Biochemist: The target is the ATP-dependent protease La from Acetobacteraceae, possibly just one domain of it.

Target sequence: MTETPDLPSAERPRRAPPLTELTLADIPPRVGLFPLSGALLLPGGHLPLLVFEPPYVALLEDALAGRRMIGVIQPLMDPDTDEHPLLYRTGTLGRITEFTEHVDGTFSVTLLGISRFRLIRETPTNQGWREGIIDATPFAADLVEEDPLPINRDLLLSGLKTYLESRDLQASWPLIEDMDDETLLVVLPMLVPFTPVEKQSLLEAMTLDERAGLLLDLLERGME

Starting minibinder: RRFILFNLSFLALLLDGEAFDVSMDGDYVVVRVTDEDGDETDFRIRVRFDDDPDEEERRRLVRRVRLFVRYIRRVYRRLLRRRR

Predicted complex (target, then binder):
């Protein structure tokens, strides 16, 4: 493996502002896109990805050389059935916070959700990945710490347990029970295997209260 | 040659301290998790290929998925567990 002089490492000077001080002015107006059916990234959430296809490796390398930001967004149709599917209009800007380059040139990466965005339009590239103009203004609250939302934690966890049991799925309950309420409301939408449409609805909920209510509804419907 | 993204994030809920193995079974990648009592649970992820993969492509996929599962385990253990 030869070293690429343009790729930053974790030890290199930062090319983007510190995560704790991001404002709307720090959101790039144009970003490369990962179209990921069934993926959900929420602000404050961590989404690990395995990246091995050449166009996405190229996008990842380009992002690592710059602001370390990539937009995550779902296609409306499975990419396996449509080579260039239309995309939903709401996605999440993720910042690369950790990566490992493997010997074969592929990557394991973690994206931290920064802010949701509206996809305004796609722009052409000659580099094999998709790129879009984004607007995070409708989601400015994603960048501001909010007061904790009281939730019925017992109802949430019992609903989750029943949901998983009905699908013959297991979970580490010590891990789940050690999360605080705010963490649960980010982690459960992302990790529970809801359908792509259900995940999009969870993403598009405008407030945490609305998302919490929808999460409870989805866990209850899955039981039936 | 599709970008193959599996939503393996739910495995983060499952892999606290468990042994695992990755294999292929037909069109599925299978992640088998073994708990402390020796009970096994299989997680089957359907993989769609444009063309029939040869044995080398299958081994590469298994190797990549195994590395990714280790990566998920390490990342989520660090990020989701409270330090005291």
């Amino acid at each position: 493996m030869t070293e690429t002089p343009d790729l930053p490492s974790a030890e290199r000077p930062r090319r983007a502002p510190p995560l704790t001080e991001l404002t709307l002015a720090d959101i790039p107006p144009r970003v490369g896109l990962f179209p990921l059916s069934g993926a959900l990234l929420l602000p404050g959430g961590h989404l690990p990805l395995l990246v091995f296809e050449p166009p996405y490796v190229a996008l990842l390398e380009d992002a690592l050389a710059g602001r370390r930001m990539i937009g995550v967004i779902q296609p409306l149709m499975d990419p396996d059935t449509d080579e260039h599917p239309l995309l939903y209009r709401t996605g999440t800007l993720g910042r690369i916070t950790e990566f490992t380059e493997h010997v074969d040139g592929t990557f394991s990466v973690t994206l931290l959700g920064i802010s949701r965005f509206r996809l305004i339009r796609e722009t052409p590239t000659n580099q094999g990945w998709r790129e879009g103009i984004i607007d995070a203004t409708p989601f400015a609250a994603d960048l501001v710490e909010e007061d904790p939302l009281p939730i019925n934690r017992d109802l949430l966890l019992s609903g989750l347990k029943t949901y998983l049991e009905s699908r013959d799925l297991q979970a580490s309950w010590p891990l789940i029970e050690d999360m605080d309420d705010e963490t649960l409301l980010v982690v459960l939408p992302m990790l529970v295997p809801f359908t792509p449409v259900e995940k999009q609805s969870l993403l598009e909920a405008m407030t945490l209260d609305e998302r919490a209510g929808l999460l409870l509804d989805l866990l209850e419907r899955g039981m039936e | 040659r599709r970008f193959i993204l599996f939503n393996l994030s739910f495995l983060a809920l499952l892999l606290d301290g468990e042994a695992f193995d990755v294999s292929m079974d037909g069109d599925y990648v299978v992640v088998r998790v073994t708990d402390e009592d020796g009970d096994e649970t299989d997680f089957r992820i359907r993989v769609r290929f444009d063309d029939d993969p040869d044995e080398e492509e299958r081994r590469r996929l298994v190797r990549r998925v195994r590395l990714f599962v280790r990566y998920i385990r390490r990342v989520y253990r660090r990020l989701l567990r409270r330090r005291r």

Structural biologist: Every structure and every effect on binding here is computed, not measured.

Biochemist: Is a binder with tyrosine in place of Phe3, proline in place of Leu13 and tyrosine in place of Phe43 worth pursuing?

Structural biologist: No, it is predicted to bind far worse. The binder shifts, and loop residue 3 trades a backbone hydrogen bond to the target's Glu53 for contact with Leu36. Strand residue 43 loses its faint contact with Leu169. In the first helix, Leu13 packs against the target's Ile176 and Leu191 and forms a backbone hydrogen bond with Ser172, all of which proline loses. Lacking an amide hydrogen, proline is a plausible culprit, but it isn't tested alone.

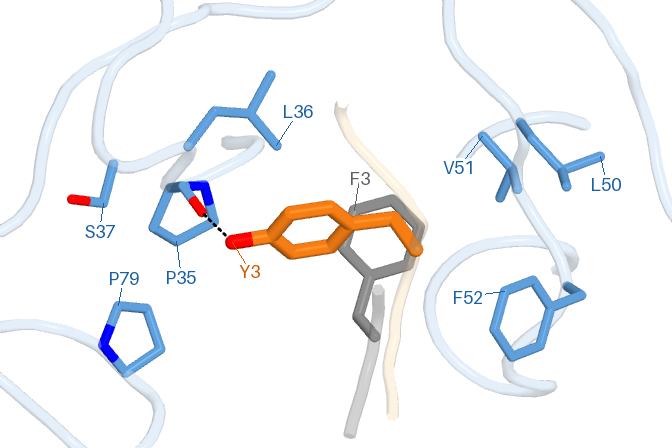
Tyrosine (orange) in place of Phe3 (gray), with target residues including Leu36 and Phe52 in blue. Each close-up shows one of several predicted models, with close polar atoms joined by dashes; the discussion ignores those that don't recur across predictions.

Biochemist: What is the net effect of phenylalanine in place of the binder's Leu5?

Structural biologist: None is predicted. This loop leucine rests against the target's Leu36, while the ring only grazes Leu50 and Phe52, so the extra bulk seems to find no snug fit.

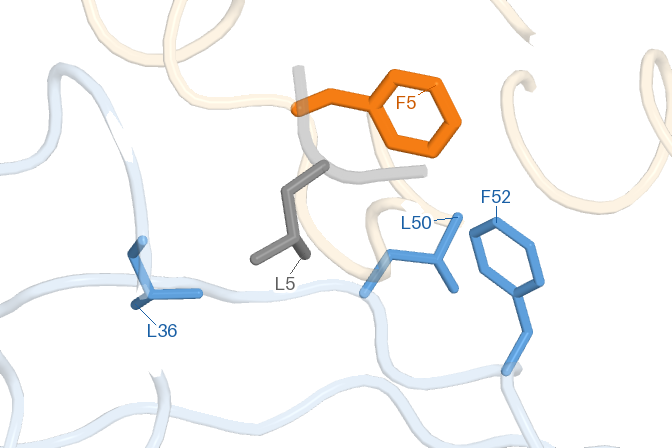
Phenylalanine in place of Leu5, near the target's Leu36, Leu50 and Phe52.

Biochemist: Your verdict on glutamate in place of Arg74, in the binder's second helix?

Structural biologist: Neutral, by prediction. The salt bridge to the target's Glu98 goes, while the binder's Phe10 and Phe43 gain contacts with the target's Leu191 and Leu169. Either those compensate or the bridge contributes little.

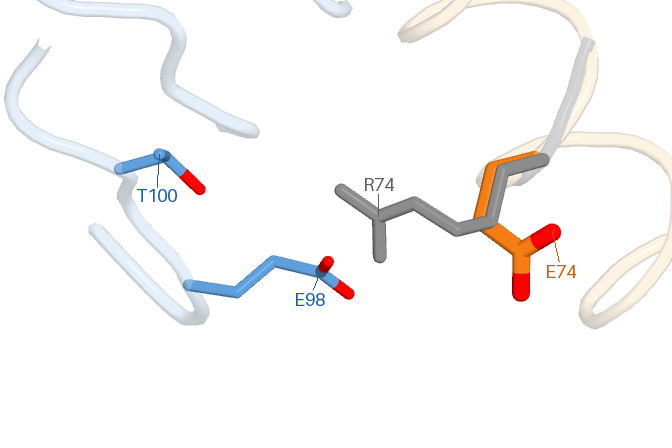
Glutamate in place of Arg74, with the target's Glu98 and Thr100.

Biochemist: How do you rate serine in place of Leu5 with alanine in place of Asn7, both in the binder's opening loop?

Structural biologist: Most likely negative for predicted affinity. Residue 5 moves from the target's Leu36 to Leu49, and alanine cannot make asparagine's hydrogen bond to the Gly38 backbone. The binder's Arg48 also loses its salt bridge to the target's Asp80. The smaller side chains may anchor the loop less well, though I can't separate their effects.

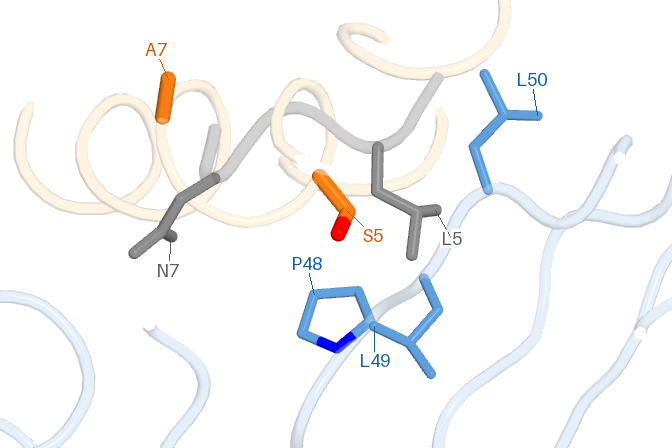
Serine in place of Leu5 and alanine in place of Asn7 by the target's Pro48, Leu49 and Leu50, with the old binder laid onto the new pose.

Biochemist: Is tyrosine in place of Arg2, in the same loop, worth pursuing?

Structural biologist: Not for binding, which is predicted to stay about the same. Arginine only brushes the target's Glu53, Pro79, Asp80 and Glu83. Tyrosine settles against Phe52, but that aromatic pairing apparently adds little.

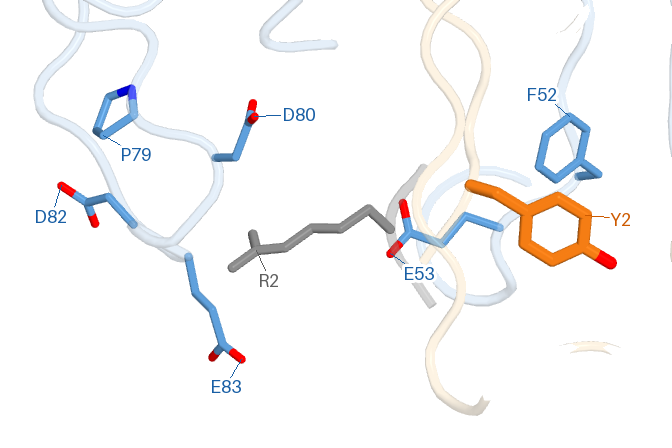
Tyrosine in place of Arg2, near the target's Phe52, Glu53 and Asp80.

Biochemist: And the net effect of arginine in place of the binder's Phe3?

Structural biologist: No net change is expected. The backbone hydrogen bond to the target's Glu53 gives way to packing against Glu53 and Tyr56, and the binder's Ile4 picks up hydrophobic contacts. It looks like an even exchange, so the starting design remains the reference.

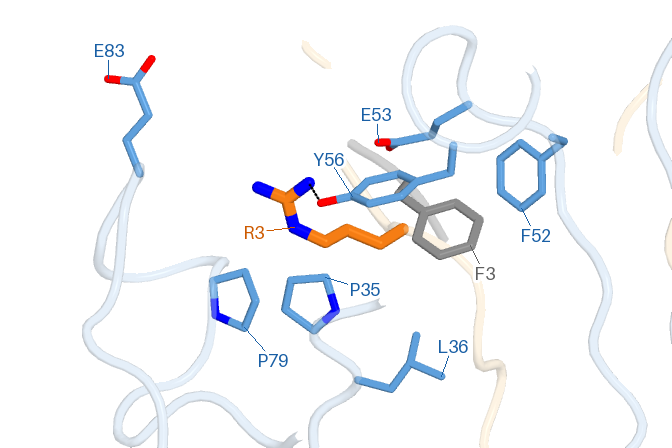
Arginine in place of Phe3, with the target's Glu53 and Tyr56.

Biochemist: Verdict on histidine in place of Phe68, in the binder's second helix?

Structural biologist: Beneficial in the prediction, and this mutant becomes the reference. Histidine keeps phenylalanine's packing on the target's Pro48, Leu49 and Leu50 and adds a hydrogen bond to Ser108. A polar ring probably suits a hydrophobic strand with a hydroxyl beside it. The binder's opening loop also gains contacts, though its Arg74 loses the salt bridge.

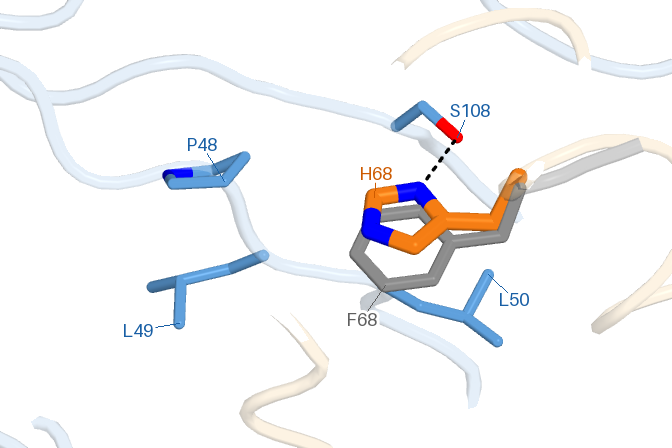
Histidine in place of Phe68, with the target's Pro48, Leu49, Leu50 and Ser108.

Biochemist: How do you rate tyrosine in place of Phe3 with tryptophan in place of Phe10, in the binder's first helix?

Structural biologist: Most likely null for predicted affinity. Tryptophan keeps the target's Leu191 and Pro193, reaches Leu164, Ala171 and Val192, and hydrogen-bonds to the Gln170 backbone. But the binder shifts, and residue 3 leaves the target's Phe52 and Glu53. Gains and losses may cancel.

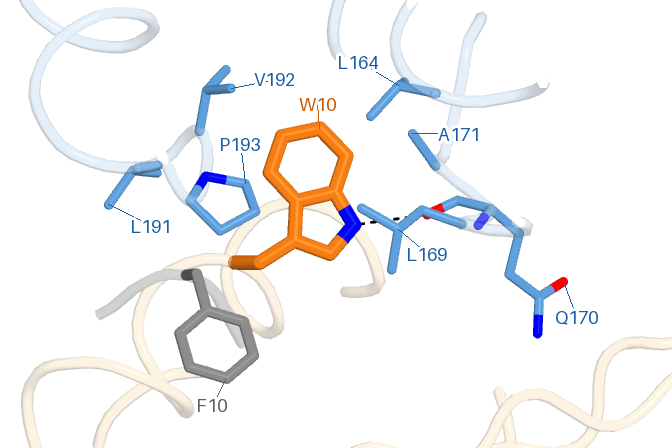
Tryptophan in place of Phe10, among the target's Leu164, Gln170, Leu191 and Pro193.

Biochemist: Are tyrosine in place of the binder's Phe6 and valine in place of its Ser9 worth pursuing?

Structural biologist: Not for binding, as the prediction is unchanged. In a shifted pose, loop residue 6 moves from the target's Phe52 to Ser37 and Gly38, and helix residue 9 from Pro48 to Leu191. Valine suits a leucine neighbour, but the binder's Phe3 and Leu5 lose contacts.

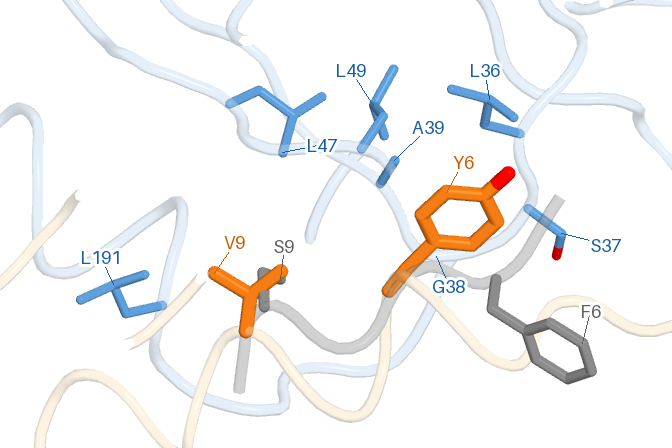
Tyrosine in place of Phe6 and valine in place of Ser9 near the target's Ser37, Gly38 and Leu191, with the old binder laid onto the new pose.

Biochemist: What is the net effect of glutamine in place of Leu13 and phenylalanine in place of Tyr71, in the binder's first and second helices?

Structural biologist: A predicted loss, with a shifted pose. Glutamine barely reaches the target's Gln170, giving up leucine's hold on Ser172, Ile176 and Leu191. Phenylalanine still lies against Ser108 and Val109, but lacks the hydroxyl for tyrosine's hydrogen bonds to Thr110. Either mutation could be responsible.

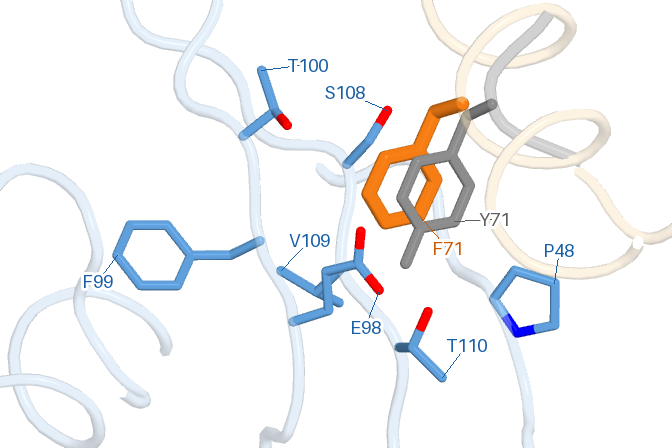
Phenylalanine in place of Tyr71, with the target's Ser108, Val109 and Thr110.

Biochemist: Verdict on asparagine in place of Ile4, arginine in place of Leu67 and phenylalanine in place of Leu80?

Structural biologist: Strongly detrimental in the prediction, and the binder docks differently. Its loop residue 4, previously without steady contact, grazes the target's Leu36 and Ser37. In the second helix, residue 67 leaves the target's His102, and residue 80 goes from skimming the Leu175 and Met179 patch to packing on Leu164, Ala171 and Leu191. With so much rearranged, I can't blame any one mutation.

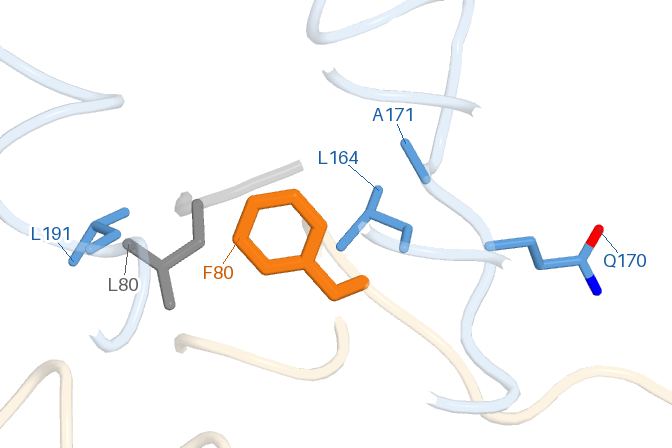
Phenylalanine in place of Leu80 by the target's Leu164, Ala171 and Leu191, with the old binder laid onto the new pose.

Biochemist: How do you rate glycine in place of Ala12, phenylalanine in place of Leu80 and glutamate in place of Arg83?

Structural biologist: Most likely positive for predicted affinity, and all three enter the reference. Here Phe80 packs against the target's Leu175, Met179 and Val187, which leucine only skims. Nearby, Glu83 gives up arginine's contacts with the target's Gly44 and Thr183, while first-helix residue 12 still just grazes Leu175 and Leu191. The binder's Leu15 and Asp16 gain hydrogen bonds to the target's Ser172. The larger ring may fill its patch better, but it also appears in the previous mutant and is never isolated.

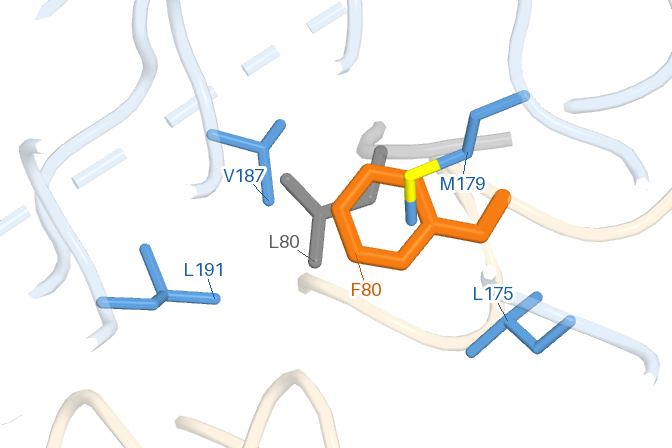
Phenylalanine in place of Leu80, with the target's Leu175, Met179, Val187 and Leu191.

Biochemist: Is alanine in place of the binder's Phe6, with histidine in place of its Ser9, worth pursuing?

Structural biologist: Not for binding, since no real change is predicted. Alanine loses most of the ring's contact with the target's Ser37 and Ala39. Residue 9 moves from Leu191 to Leu47 and Pro48, hydrogen-bonding to the Pro48 backbone. The binder shifts and its newly gained bonds to Ser172 break, perhaps offsetting that.

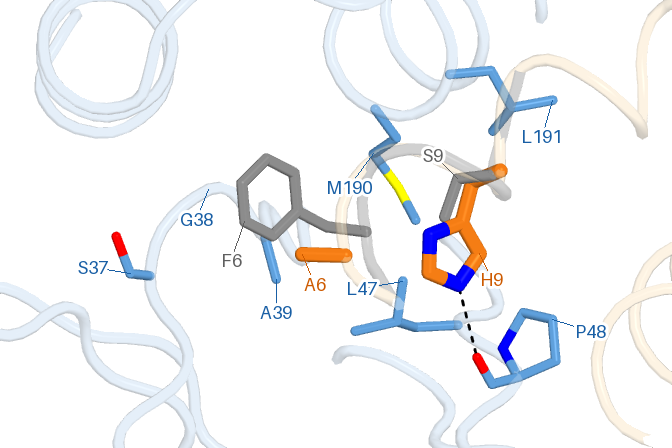
Histidine in place of Ser9 and alanine in place of Phe6, near the target's Ser37, Leu47 and Pro48.

Biochemist: What is the net effect of arginine in place of Asp39 and tyrosine in place of Thr41, on the binder's third strand?

Structural biologist: A predicted gain, so both join the reference. Residue 39 loses its faint contact with the target's Gln170. Tyrosine still packs on Gln170, without threonine's hydrogen bond, and the binder's Phe10 now touches it too. These contacts don't clearly explain the improvement.

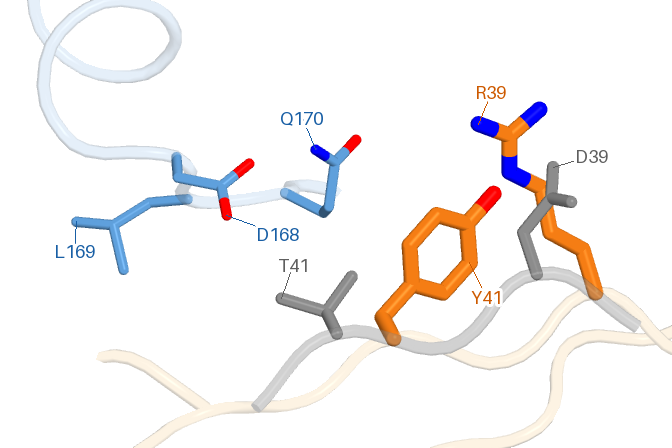
Tyrosine in place of Thr41 and arginine in place of Asp39, by the target's Asp168, Leu169 and Gln170.

Biochemist: Verdict on valine in place of Arg48, in a binder loop?

Structural biologist: Predicted to be strongly detrimental. Arginine has no steady target contact in the reference, whereas valine touches the target's Asp80. The pose shifts, and although the binder's Leu8 gains contacts, its Phe10 leaves the target's Leu164, Leu169 and Gln170. The effect may be indirect, through the loop's shape or charge.

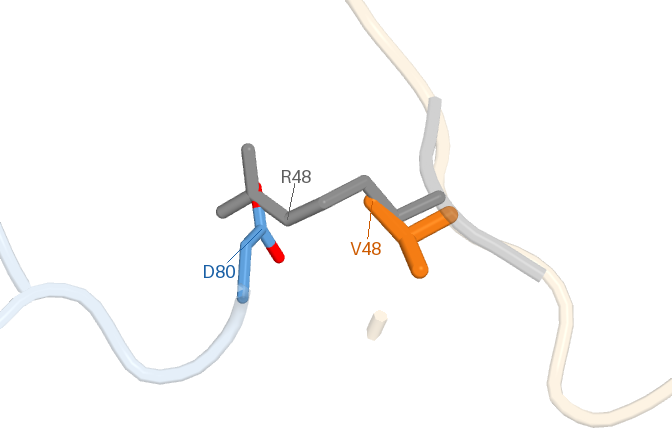
Valine in place of Arg48 near the target's Asp80, with the old binder laid onto the new pose.

Biochemist: How do you rate threonine in place of Asp16, just after the binder's first helix?

Structural biologist: Most likely negative for predicted affinity. Aspartate hydrogen-bonds to the target's Ser172, which threonine scarcely touches. The binder shifts, its Leu13 loses a backbone bond to Ser172, and its Phe10 and Leu14 leave the target's Gln170. The carboxylate probably helps pin this stretch.

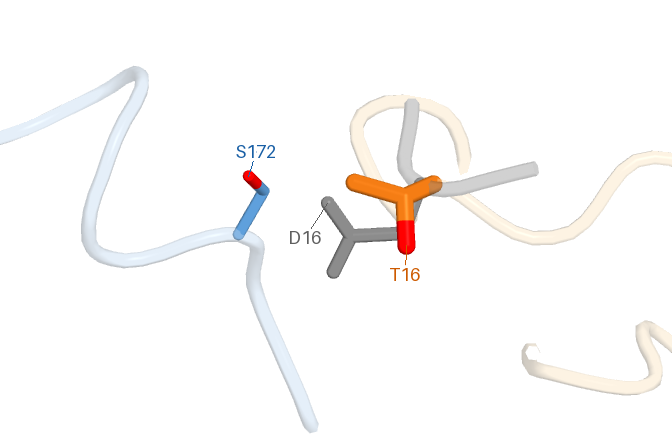
Threonine in place of Asp16, beside the target's Ser172.

Biochemist: Which design comes out best overall?

Structural biologist: The one carrying Gly12, Arg39, Tyr41, His68, Phe80 and Glu83. It is predicted to bind far better than the start, with a confidently modelled interface.

Final sequence: RRFILFNLSFLGLLLDGEAFDVSMDGDYVVVRVTDEDGREYDFRIRVRFDDDPDEEERRRLVRRVRLHVRYIRRVYRRLFRRER

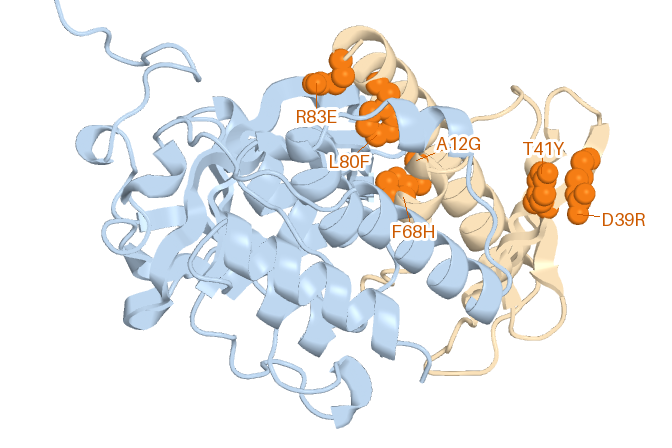
The final complex, with the target pale blue, the binder pale orange and side chains that differ from the start as orange spheres.

Biochemist: So what does this target want from a binder?

Structural biologist: The predictions favor covering two regions. On the target's strands, they favor rings from the binder's second helix. His68 lies over Pro48 to Leu50, although its bond to Ser108 is absent from the final model. Tyr71 and Tyr76 pack on Pro48 while hydrogen-bonding to Thr110 and the His46 backbone, respectively.

Between the target's Leu164 and Pro193, they favor hydrophobic side chains at binder positions 10, 13 and 80, Tyr41 against the target's Gln170, and hydrogen bonds to its Ser172 from Asp16 and the neighbouring backbone.

Binder positions 2, 3, 6, 9 and 74 look tolerant. The predictions argue against threonine at 16 and valine at 48 and, less certainly because the mutations come in groups, against proline or glutamine at 13, removing Tyr71's hydroxyl, or shrinking Leu5 and Asn7 together. New contacts seem to help little when they displace existing ones.